The target was a DUF4240 domain-containing protein from Pseudomonadota, possibly a single domain of the full protein. Its site combined helical residues, including a phenylalanine and a pair of aspartates, with loops that presented tryptophans and exposed backbone. The binder was a nanobody, numbered here sequentially along its chain. Nothing described below was made or assayed: all structures and effects on binding were computed predictions.

Target sequence: MKENEFWGIIDRSNDQDDFEKEILEYLCTLSTNSIIQFQNEFLSVMSCAHQFRLLEANFIISSYVSDDVFYSFRAWLISKGSEKYSKALEDPETIAEWLKTDEVENIYYSKISQLAETAFLANGENADNFFESIIYPEDPRMVIKWPESKEEFRRKYPKLVSKYWNQKLINELH

Starting nanobody: QVQLQESGGGLVQPGGSLRLSCAASGTILLILTMGWYRQAPGKERELVASIELFGETDYAESVEGRFTISRDNVKNTLYLQMNSLKPEDTAMYYCRDEYSGSWGQGTQVTVSS

At the outset, the binder's CDR1 ran along target residues S63 to D67, pairing backbone with backbone, while its L30 and L32 rested on target F59. In CDR2, F54 lay against the target's E148 to K150, F153 and W165, and CDR3 covered target Y64. Each variant was built on, and compared with, the best design so far, called the current lead.

## Variant 1: T27N

The interaction between the target and the T27N variant was predicted to benefit. In CDR1, threonine had only grazed target D67, whereas asparagine formed a backbone-to-backbone hydrogen bond with it. Binder Y99 also gained a hydrogen bond to target N166. Because the bond at position 27 used main-chain atoms, asparagine probably helped by letting the loop settle differently. T27N was carried forward.

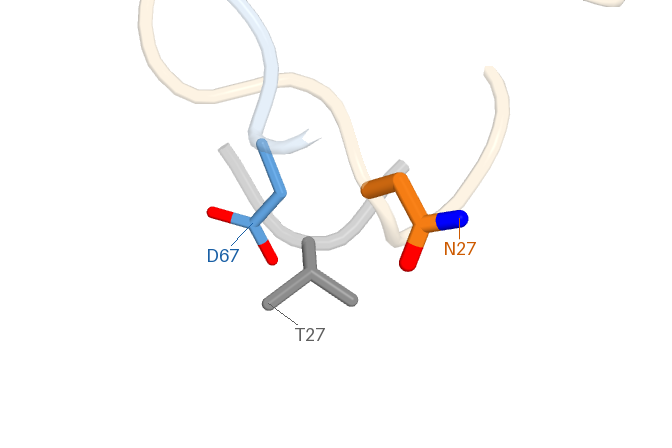
T27N beside target D67, with the old binder laid onto the new pose; the old side chain is gray, the new one orange and target residues blue. Dashes in these pictures mark polar contacts in a single prediction; only those that persist from model to model count as bonds in the text.

## Variant 2: L32W

When L32W was introduced into the current lead, predicted binding weakened. This CDR1 leucine had touched target F59, S63, W165 and N166 and paired its backbone with S63. Tryptophan kept F59 and W165 and reached K150, but lost the backbone bond, and binder F54 came away from W165. The bulky indole seemed to crowd a space shared with CDR2.

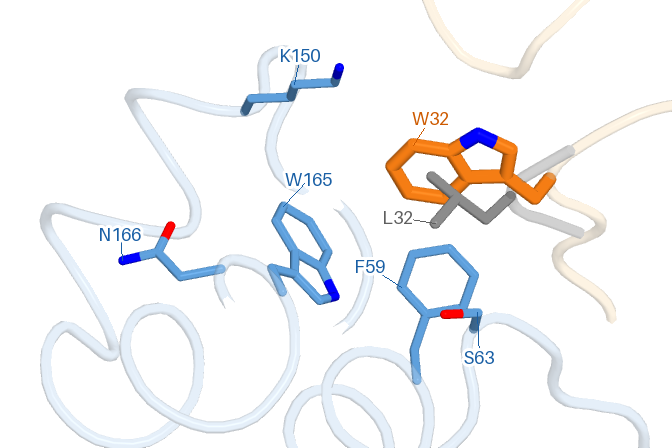
L32W among target F59, S63, K150, W165 and N166.

## Variant 3: N27Q

Should N27Q be adopted, the model indicated, the target would be held about equally tightly. Glutamine, longer by a methylene, leaned against target D67 instead of pairing with its backbone, and binder L32 and Y99 lost their links to target N166. Either amide apparently served here, and asparagine stayed.

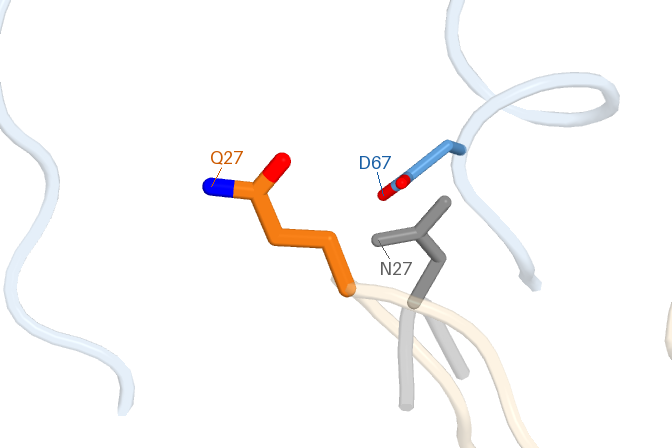
N27Q beside target D67, with the old binder laid onto the new pose.

## Variant 4: E56D

The E56D variant was predicted to bind much like the current lead. Neither acid made steady contact with the target from this CDR2 position, so shortening the side chain while keeping its charge had little to disturb. Glutamate remained.

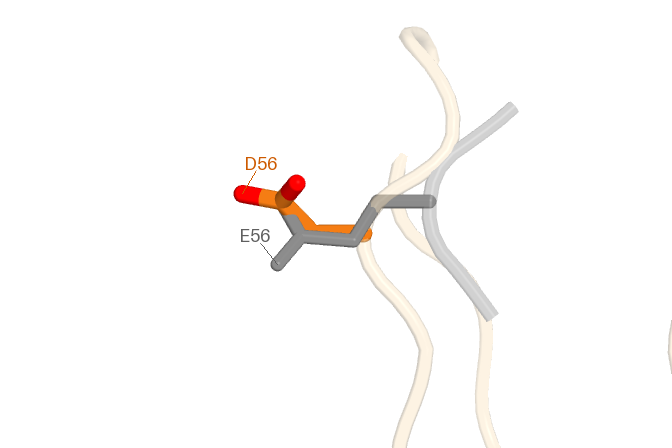
E56D, with no target residue near enough to be drawn.

## Variant 5: L53R

The modelled interaction with the L53R variant suffered severely. In CDR2, leucine had rested on target F59; with arginine, no reliable binding arrangement emerged. A charged group was plausibly a poor substitute for compact hydrocarbon against this ring.

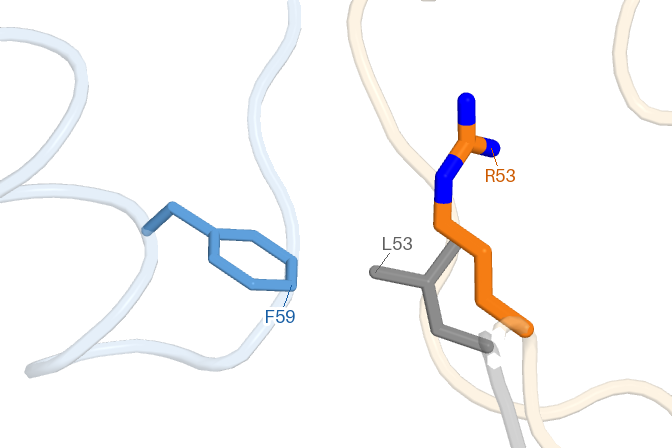
L53R near target F59.

## Variant 6: E52Y

With E52Y in the current lead, computed binding fell sharply, and the complex could not be modelled with confidence. The CDR2 glutamate only brushed target N166 in the current lead, so its contacts did not explain the loss. The larger ring may have lacked room or disturbed the loop.

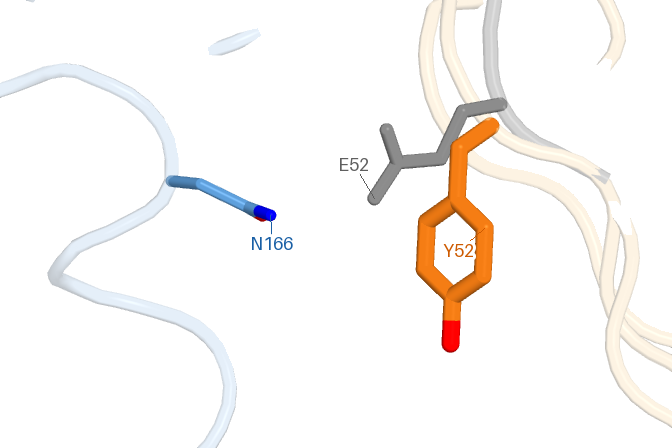
E52Y near target N166, with the variant laid onto the earlier design's pose.

## Variant 7: Y99L

Adopting Y99L was expected to loosen the hold on the target greatly. The CDR3 tyrosine had lain against target S63 and N166 and hydrogen-bonded to the latter; leucine kept only S63. Since N27Q had shed the same bond harmlessly, the ring's reach and broad face probably mattered as well as its hydroxyl.

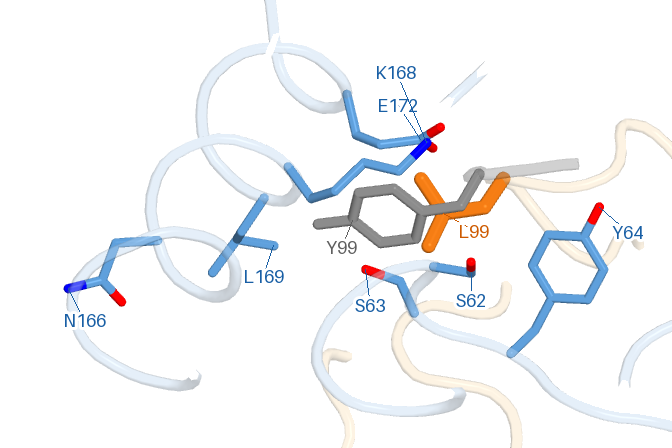
Y99L among target residues including S63, Y64 and N166.

## Variant 8: L30R

The L30R variant was no different, or nearly so, from the current lead in predicted binding. Like leucine, arginine lay on target F59 and W146 and kept the CDR1 backbone bond to V65. Its aliphatic stem could presumably stand in for leucine. New contacts from binder N27 to target D67 and binder T33 to target L169 brought no clear advantage, and leucine was retained.

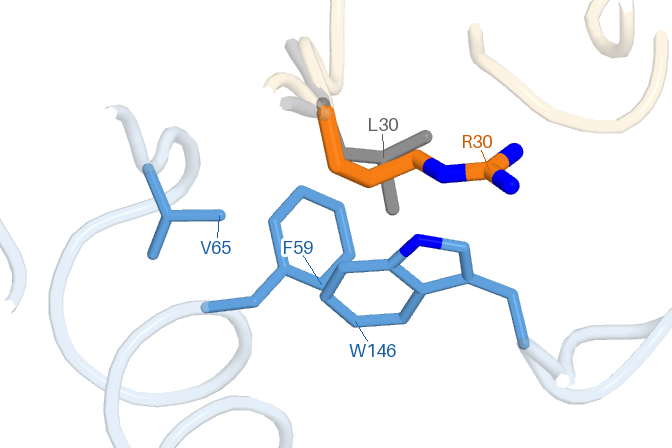
L30R against target F59, V65 and W146.

## Variant 9: L32S

The predicted interaction between the target and the L32S variant suffered heavily, and no dependable complex was found. Small, polar serine was probably unable to fill the space that leucine had occupied against target F59 and W165.

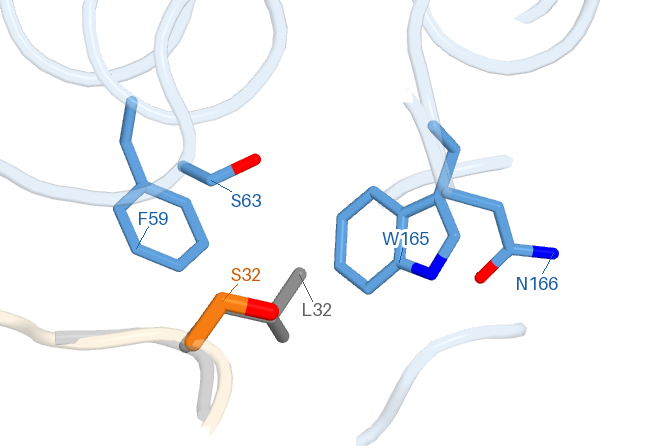
L32S near target F59, S63, W165 and N166.

## Variant 10: I28E

Introducing I28E weakened modelled binding. In the current lead, this CDR1 isoleucine only skimmed target V65 and S66. Glutamate touched more, hydrogen-bonding to H50 and meeting L55, D67 and M142, although binder L32 and Y99 lost target N166. Placing a carboxylate among nonpolar side chains and beside an aspartate likely cost more than the new bond repaid.

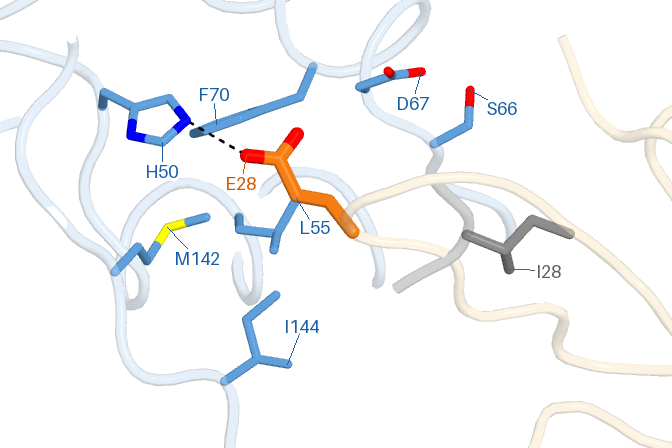
I28E among target H50, L55, D67 and M142, with the old binder laid onto the new pose.

## Variant 11: F54L

Were F54L adopted, the target would be held far more weakly, according to the prediction, which gave no trustworthy arrangement. The phenyl ring had spanned target E148, S149, K150, F153 and W165. Leucine preserved hydrophobicity, so the ring's size and flat shape appeared to be what this aromatic-lined patch required.

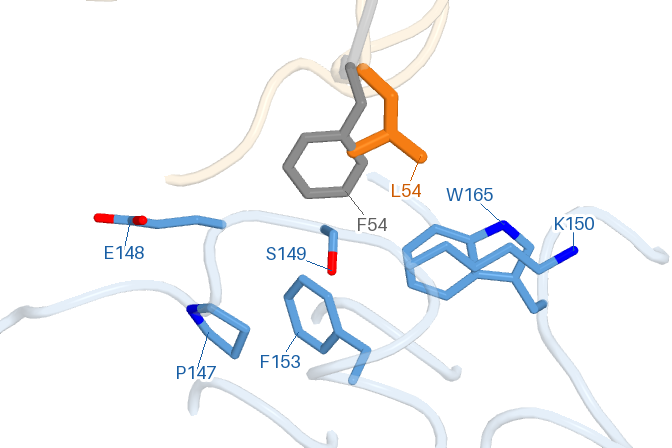
F54L near target K150, F153 and W165, with the variant laid onto the earlier design's pose.

## Variant 12: L32R

The L32R variant was a stronger predicted binder than the current lead. Arginine preserved leucine's contacts with target F59, S63 and W165, including the backbone pairing with S63, and traded N166 for a hydrogen bond to the backbone of Q167. Binder N27 and I28 gained hydrogen bonds to target D67, while Y99 lost its bond to N166. A slender stem seemed to satisfy the aromatic surface while delivering a polar tip beyond it. L32R joined T27N in the current lead.

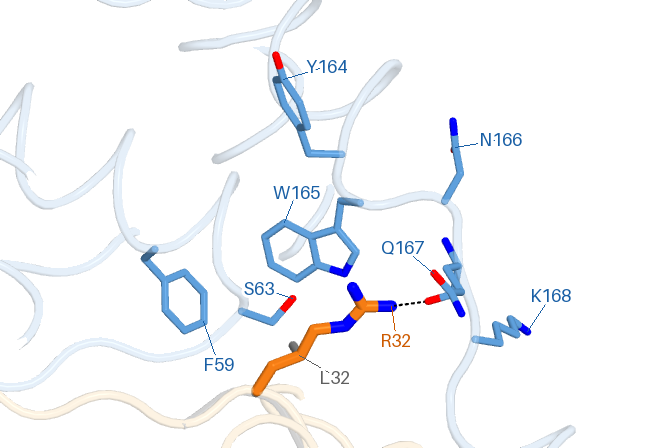
L32R among target F59, S63, W165 and Q167.

## Variant 13: I28L

The computed interaction with the I28L variant benefited. Isoleucine had by now been lying on target L55, S66, D67 and M142, hydrogen-bonded to D67 through its backbone. Leucine touched D67, M142 and I144, while the backbone pairing with D67 passed to binder N27, and binder Q1 gained a bond to target D68. Moving the branch farther from the main chain may have suited this nonpolar patch. I28L was kept.

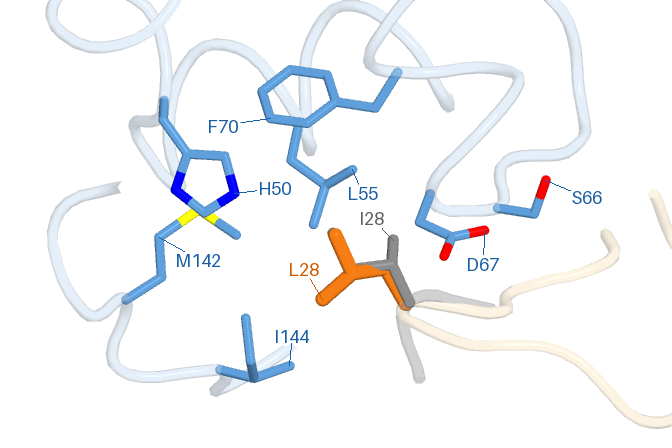
I28L among target residues including D67, M142 and I144.

## Variant 14: R32V

When R32V was introduced, predicted binding was greatly weakened, leaving no credible complex. Valine was presumably too short to cover target F59 and W165 as arginine had, and it offered no side-chain donor for the Q167 backbone.

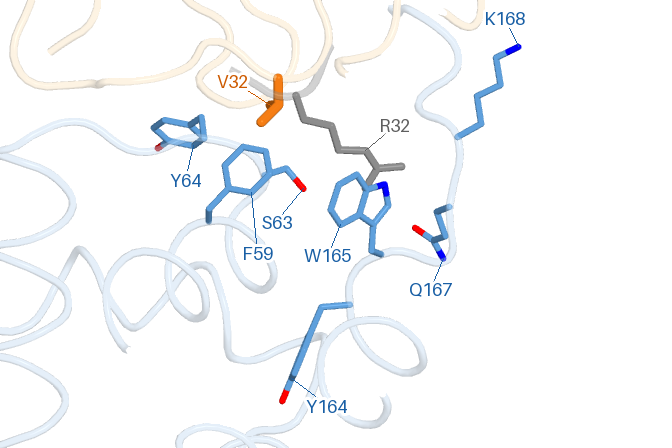
R32V near target F59, W165 and Q167, with the variant laid onto the earlier design's pose.

## Variant 15: R32I

With R32I, the hold on the target was expected to be much weaker. Isoleucine kept target F59, S63 and W165 and the backbone pairing, but lost the Q167 bond. Binder L28 and I31 gained contacts, whereas L47, E98 and Y99 parted from target N171, L169 and Y64, respectively. Since leucine had managed without the Q167 bond, branching next to the backbone, shared with valine, may also have hurt.

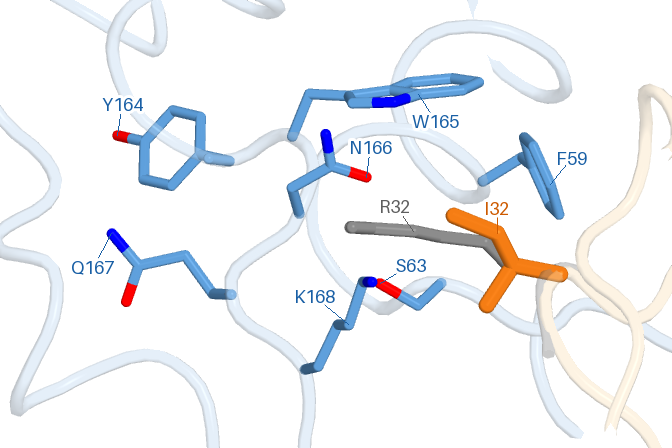
R32I among target F59, S63, W165 and Q167.

## What the predictions favored

The best design combined T27N + I28L + L32R. It was predicted to bind far better than the starting nanobody, with a confidently modelled interface.

Final nanobody: QVQLQESGGGLVQPGGSLRLSCAASGNLLLIRTMGWYRQAPGKERELVASIELFGETDYAESVEGRFTISRDNVKNTLYLQMNSLKPEDTAMYYCRDEYSGSWGQGTQVTVSS

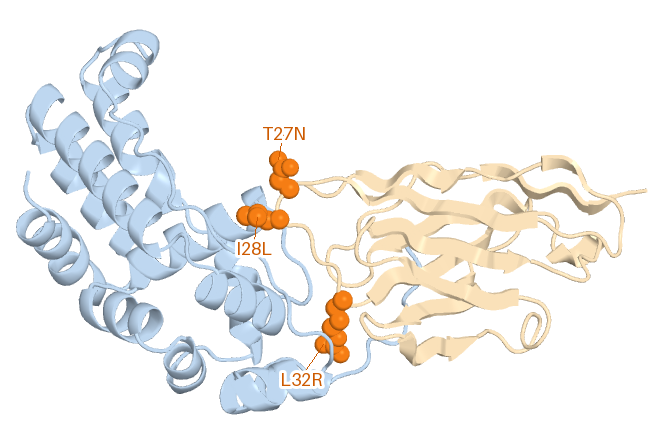
The whole final complex, with the target pale blue, the binder pale orange and the side chains that differ from the start as orange spheres.

The predictions favored a CDR1 whose backbone paired with target S63, V65 and D67. Binder position 27 did well with an amide, and position 28 with leucine against target M142 and I144, while position 30 accepted leucine or arginine over F59 and W146. Position 32 was more selective, preferring arginine, which could cross target F59 and W165 and reach the Q167 backbone, with leucine next best. Outside CDR1, the models favored keeping binder L53 on target F59, F54 against F153 and W165, and Y99 over S63 and Y64.

The changes to avoid, on these predictions, were an acid at binder position 28; small, β-branched or very bulky residues at 32; tyrosine at 52; arginine at 53; and leucine in place of the aromatic rings at 54 and 99.